# A nanobody against a TIGR02301 family protein, one change at a time

The surface this nanobody covers is mostly helical, with loops at its edges, and mixes hydrophobic side chains with charged ones. It belongs to a TIGR02301 family protein from Alphaproteobacteria. All structures here are predicted, and each effect comes from comparing modelled interfaces, with nothing measured.

Target: MRVHTAAMAVGCLLMAAPAAHAQDAKPYDEQLMRLSEILGAVHYLRELCLANDGQRWRDHMRTLIDAETASAQRKARITRSFNQGYRSYSRTYTTCTPSAQTAIERFMIEAVELTDALVEKAP

Starting nanobody: QVQLVESGGGSAQPGGSLRLSCAVSGSISGILLLGWFRQAPGKQRELVARIHPIVGVTNYADSVKGRFTISRDNGWNTVYLQSNSLKPEDSAVYYCNVLASNRETGGLSNYWGQGTQVTVSS

Numbering is sequential along each chain, not by an antibody scheme. At the start, the binder's CDR1 and CDR2 loops lie against the helices, where its Arg50 forms a salt bridge with target Asp116, while CDR3 also reaches the loops. Each step makes one change to the binder and is compared with the running best.

## 1. p.His52Tyr

The calculation favors p.His52Tyr in CDR2. Histidine packs against target Val112 and hydrogen-bonds to Thr115. Tyrosine lies across Val112, Thr115 and Asp116 and hydrogen-bonds to Asp116 instead, so its longer reach seems to suit this partly acidic patch. CDR3 also exchanges some backbone hydrogen bonds, gaining one from binder Arg103 to target Thr69. Tyr52 enters the running best.

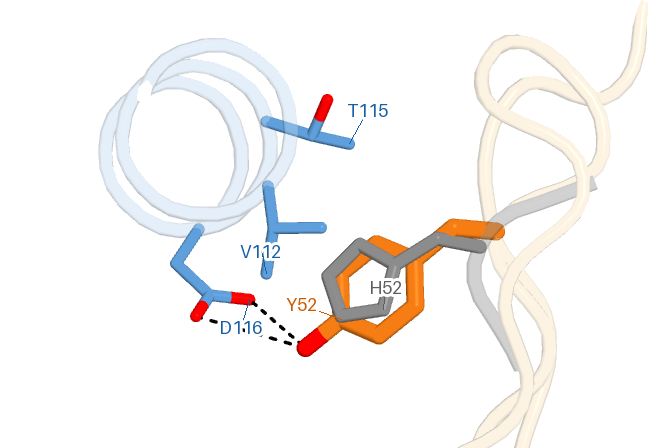
The p.His52Tyr site, with the old side chain gray, the new one orange, and target Val112, Thr115 and Asp116 blue. Each close-up shows one of several predicted models, with close polar atoms joined by dashes; the description keeps to bonds found in a majority of the models.

## 2. p.Leu108Asn

In CDR3, p.Leu108Asn is predicted to destabilize the complex severely. Leucine rests on target Tyr28 and Ala67 and makes a backbone hydrogen bond to Tyr28. Asparagine only grazes them, and binder Asn110 loses its bond to the backbone of target Ala122. A small polar group probably cannot replace the hydrophobic packing that steadies this loop. Leu108 stays.

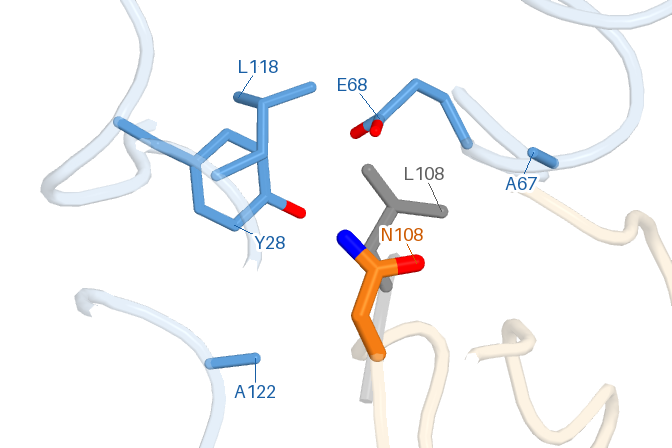
The p.Leu108Asn site with target Tyr28, Ala67, Glu68, Leu118 and Ala122.

## 3. p.Leu32Asn

With p.Leu32Asn in CDR1, the binder is about as likely to bind, by the model. The leucine's contact with target Leu64 disappears, and binder Ile54 loses some packing. Meanwhile, binder Arg50 gains contact with target Val119 and CDR3 adds backbone hydrogen bonds, which may compensate. The change is not kept.

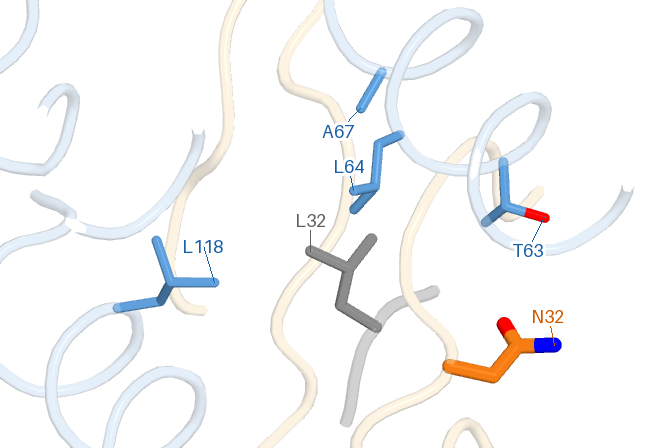
The p.Leu32Asn site with target Thr63, Leu64, Ala67 and Leu118.

## 4. p.Leu108Tyr

The calculation neither favors nor disfavors p.Leu108Tyr. The ring preserves leucine's contacts with target Tyr28 and Ala67, reaches Leu64 and Leu118, and hydrogen-bonds to the Leu64 backbone. Hydrogen bonds from binder Ser29 and Arg103 are lost, perhaps offsetting these gains. The site evidently has room for an aromatic ring, but leucine remains.

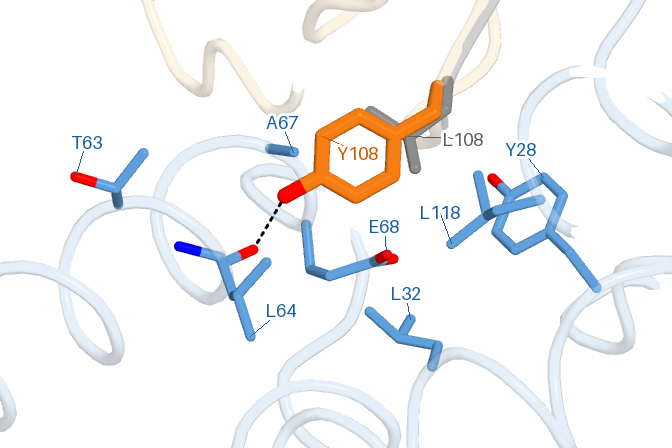
The p.Leu108Tyr site with target residues including Tyr28, Leu64, Ala67 and Leu118.

## 5. p.Tyr52Phe

The model makes p.Tyr52Phe less likely to bind. Phenylalanine still covers target Val112 and Thr115 and adds Ala111, but it no longer engages Asp116. Since only a hydroxyl separates the two side chains, its hydrogen bond to the carboxylate probably explains much of tyrosine's advantage. Tyr52 is retained.

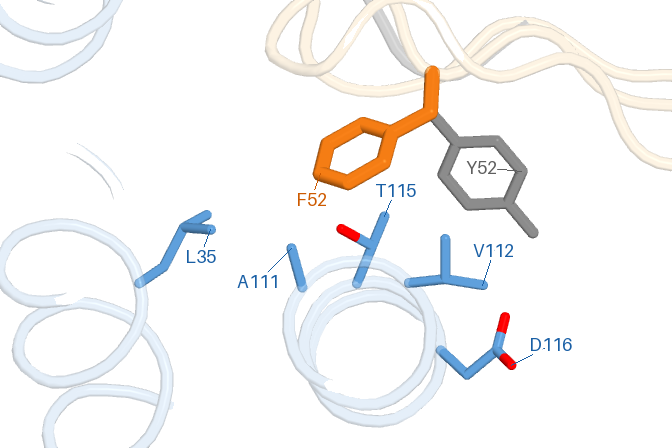
The p.Tyr52Phe site with target Leu35, Ala111, Val112, Thr115 and Asp116.

## 6. p.Gly56Ala

In CDR2, p.Gly56Ala leaves predicted stability about the same. Glycine and alanine both just brush target Arg56, and a methyl group offers little to its positive charge. The Arg103 bond to target Thr69 drops out without evident cost. The running best is unchanged.

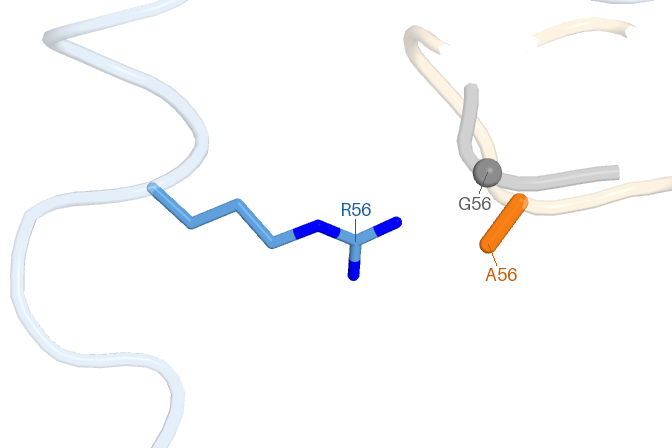
The p.Gly56Ala site with target Arg56.

## 7. p.Gly56Asp

At the same position, p.Gly56Asp is predicted to stabilize the complex. Where glycine makes almost no contact, aspartate forms a salt bridge with target Arg56. No other contact changes, so pairing opposite charges is the likely source of the gain. Asp56 joins Tyr52 in the running best.

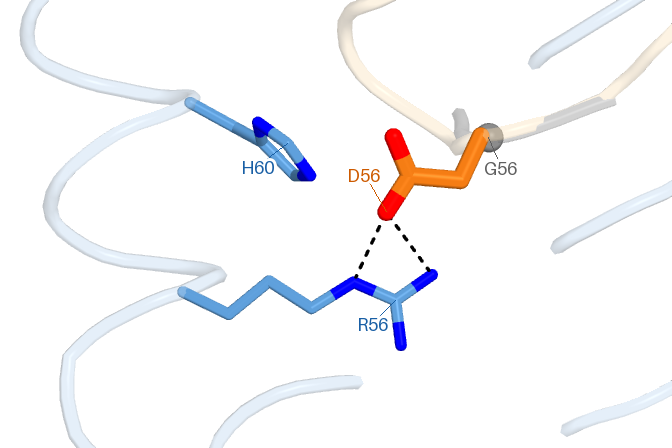
The p.Gly56Asp site with target Arg56 and His60.

## 8. p.Asp56Gln

The change p.Asp56Gln is disfavored by the calculation. Glutamine lies against target Arg56 and hydrogen-bonds to it, but a neutral amide cannot form a salt bridge. The added packing apparently does not repay the lost charge, and Asp56 stays.

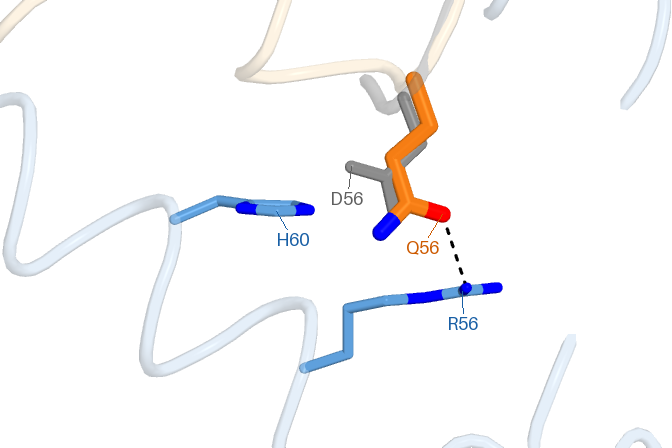
The p.Asp56Gln site with target Arg56 and His60.

## 9. p.Val55Thr

Predicted stability holds steady with p.Val55Thr in CDR2. In the running best, valine sits loosely among several target residues. The similarly shaped threonine settles against target Met108 and Val112, while neighboring binder Ile54 trades packing on target Thr63 and Leu64 for a backbone hydrogen bond to Arg56. These shifts may cancel, and valine is kept.

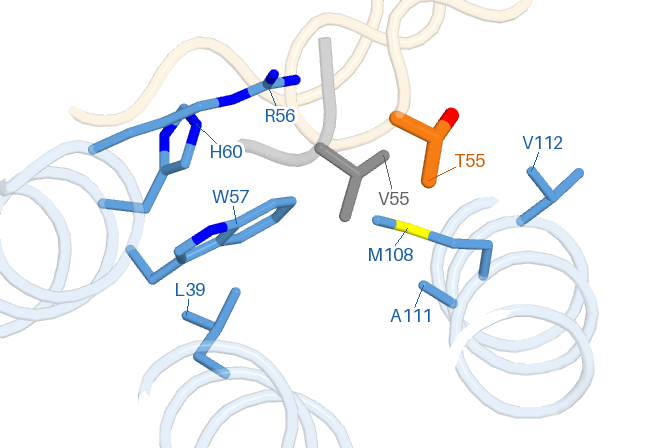
The p.Val55Thr site with target residues including Arg56, Met108, Ala111 and Val112.

## 10. p.Ile54Trp

The calculation strongly disfavors p.Ile54Trp in CDR2. Isoleucine nestles among target Leu35, His60, Thr63 and Leu64. Tryptophan leaves the last two, reaches Leu39 and Ala111, and hydrogen-bonds to Thr115. Farther away, binder Ser29 and Arg103 lose hydrogen bonds and Leu108 lifts off target Ala67. The bulky ring may fit only by shifting the whole binder. Ile54 remains.

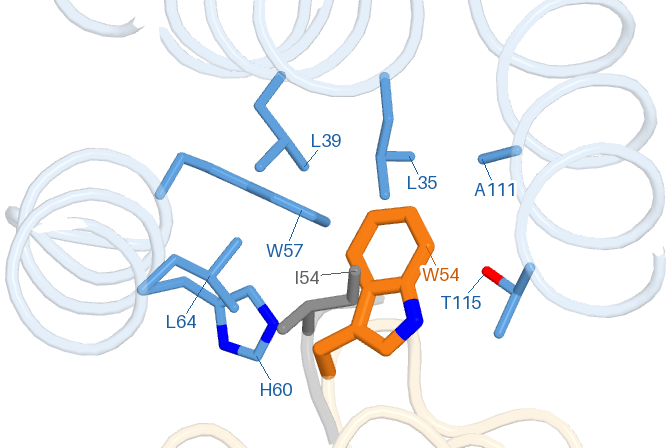
The p.Ile54Trp site with target residues including Leu35, Leu39, His60, Leu64 and Thr115.

## 11. p.Pro53Tyr

By the model, p.Pro53Tyr in CDR2 is no more or less likely to bind. Both side chains make only glancing contact with target His60, so the ring seems to find nothing to pack against. Proline stays.

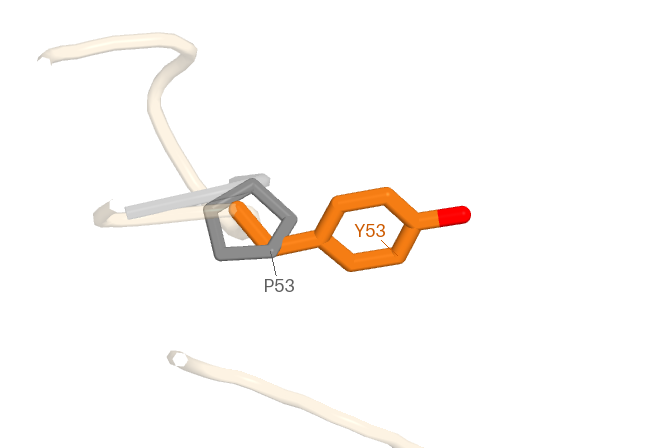
The p.Pro53Tyr site, with no target residue close enough to be drawn.

## 12. p.Ser109Gln

The calculation is indifferent to p.Ser109Gln in CDR3. Like serine, glutamine only skims Ala122 and Pro123 at the end of the target chain, and its extra length brings no new hydrogen bond. The change is not carried forward.

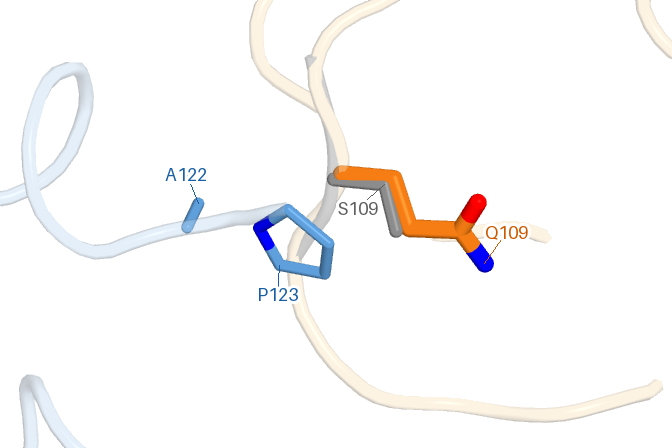
The p.Ser109Gln site with target Ala122 and Pro123.

## 13. p.Leu108Phe

With p.Leu108Phe, the complex is predicted to be about as stable as before. Phenylalanine maintains the backbone hydrogen bond to target Tyr28 and the packing on Tyr28 and Ala67, and adds Leu64. Together with the tyrosine and asparagine results, this suggests that the position needs hydrophobic bulk and that leucine already supplies enough. Leu108 is retained.

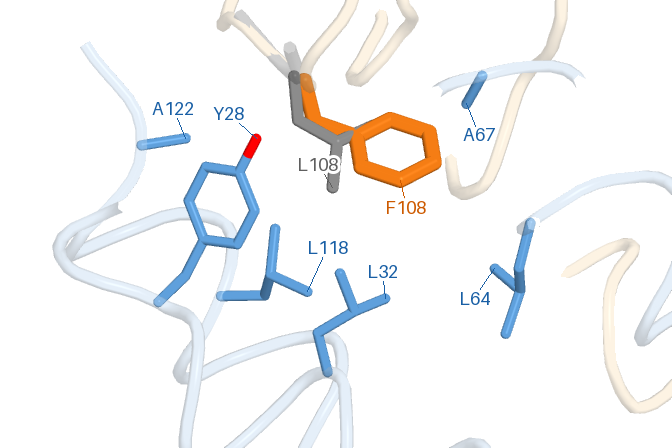
The p.Leu108Phe site with target residues including Tyr28, Leu64, Ala67 and Leu118.

## 14. p.Ile54Ser

The change p.Ile54Ser is predicted to destabilize the complex. Serine gives up isoleucine's packing on target Leu35, His60, Thr63 and Leu64, leaving only faint contacts with Leu39, Trp57 and His60. It is probably too small and polar for a site where tryptophan seems too large. Isoleucine stays.

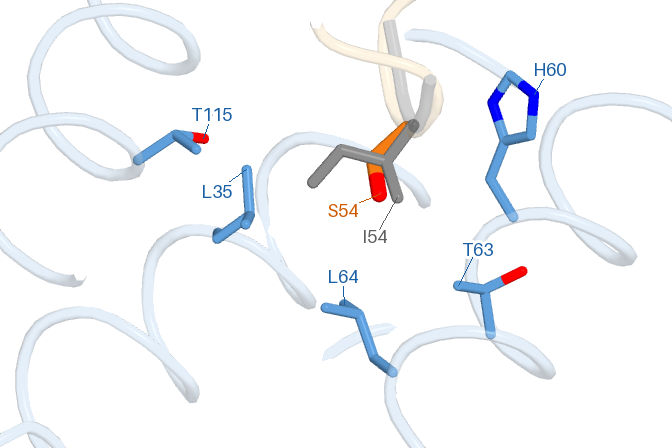
The p.Ile54Ser site with target Leu35, His60, Thr63, Leu64 and Thr115.

## 15. p.Asp56Ser

With p.Asp56Ser, the binder is less likely to bind, by the model. A hydrogen bond to target Arg56 replaces the salt bridge, and other contacts hold. Short serine and longer glutamine both fall behind aspartate, which points to charge as the deciding property. Asp56 is kept.

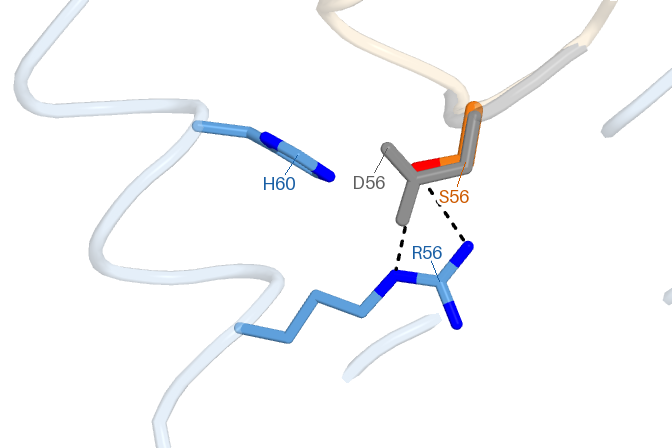
The p.Asp56Ser site with target Arg56 and His60.

## 16. p.Ser101Leu

In CDR3, p.Ser101Leu is favored by the calculation. Serine touches target Ala67 and hydrogen-bonds to its backbone, whereas leucine packs against Tyr28, Leu64 and Glu68. Binder Arg103 gives up its bond to target Thr69, settles on Ala67 and Glu68, and pairs its backbone with that of Ala67. Burying more nonpolar surface and reseating the loop plausibly outweigh the losses, which include contacts from binder Ser29 and Leu33. Leu101 enters the running best.

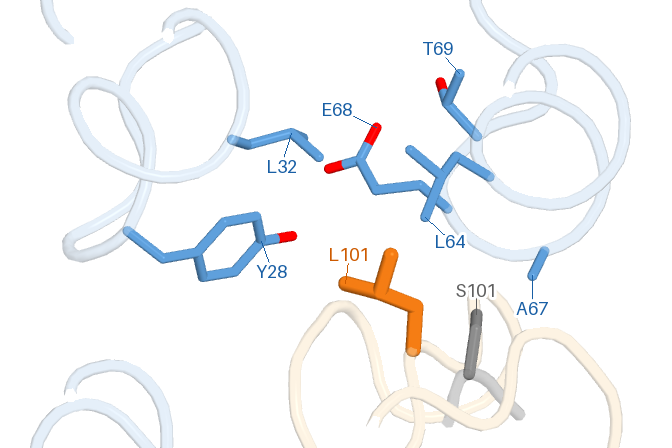
The p.Ser101Leu site with target residues including Tyr28, Leu64, Ala67 and Glu68.

## The resulting design

The overall best carries p.His52Tyr, p.Gly56Asp and p.Ser101Leu. The calculation strongly favors it over the starting nanobody, and its interface is predicted with confidence.

Final nanobody: QVQLVESGGGSAQPGGSLRLSCAVSGSISGILLLGWFRQAPGKQRELVARIYPIVDVTNYADSVKGRFTISRDNGWNTVYLQSNSLKPEDSAVYYCNVLALNRETGGLSNYWGQGTQVTVSS

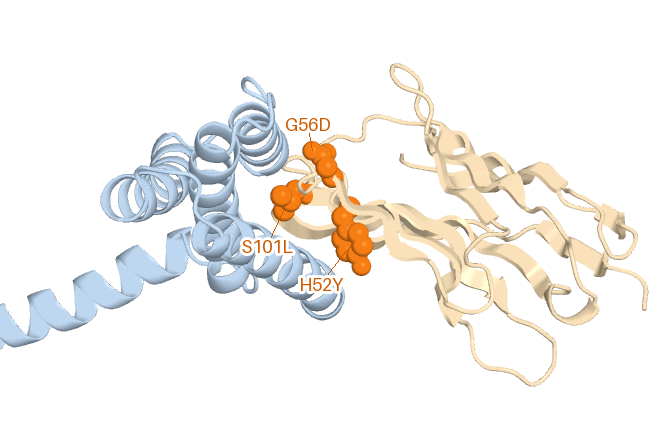
The whole final complex, with the target pale blue, the binder pale orange, and side chains that differ from the start as orange spheres.

## What this target wants from a binder

In CDR2, the predictions favor partners for the target's charges: aspartate at binder position 56 for target Arg56, and tyrosine at 52 to cover target Val112 and Thr115 while bonding to Asp116. Binder Arg50 also pairs with Asp116, though it is never varied. Position 54 does best with the medium-sized, hydrophobic isoleucine, near target His60 and Leu64.

In CDR3, they favor hydrophobic side chains around target Tyr28: leucine at binder position 101, and leucine, phenylalanine or tyrosine at 108. Binder Leu33 and Leu99, both untested, add packing on the helix bearing target Thr115, Leu118 and Val119. The changes tried at binder positions 32, 53, 55 and 109 make little predicted difference.

The predictions argue against removing the hydroxyl at binder position 52 or the charge at 56, against small polar residues at 54 or 108, and against a ring as large as tryptophan's at 54.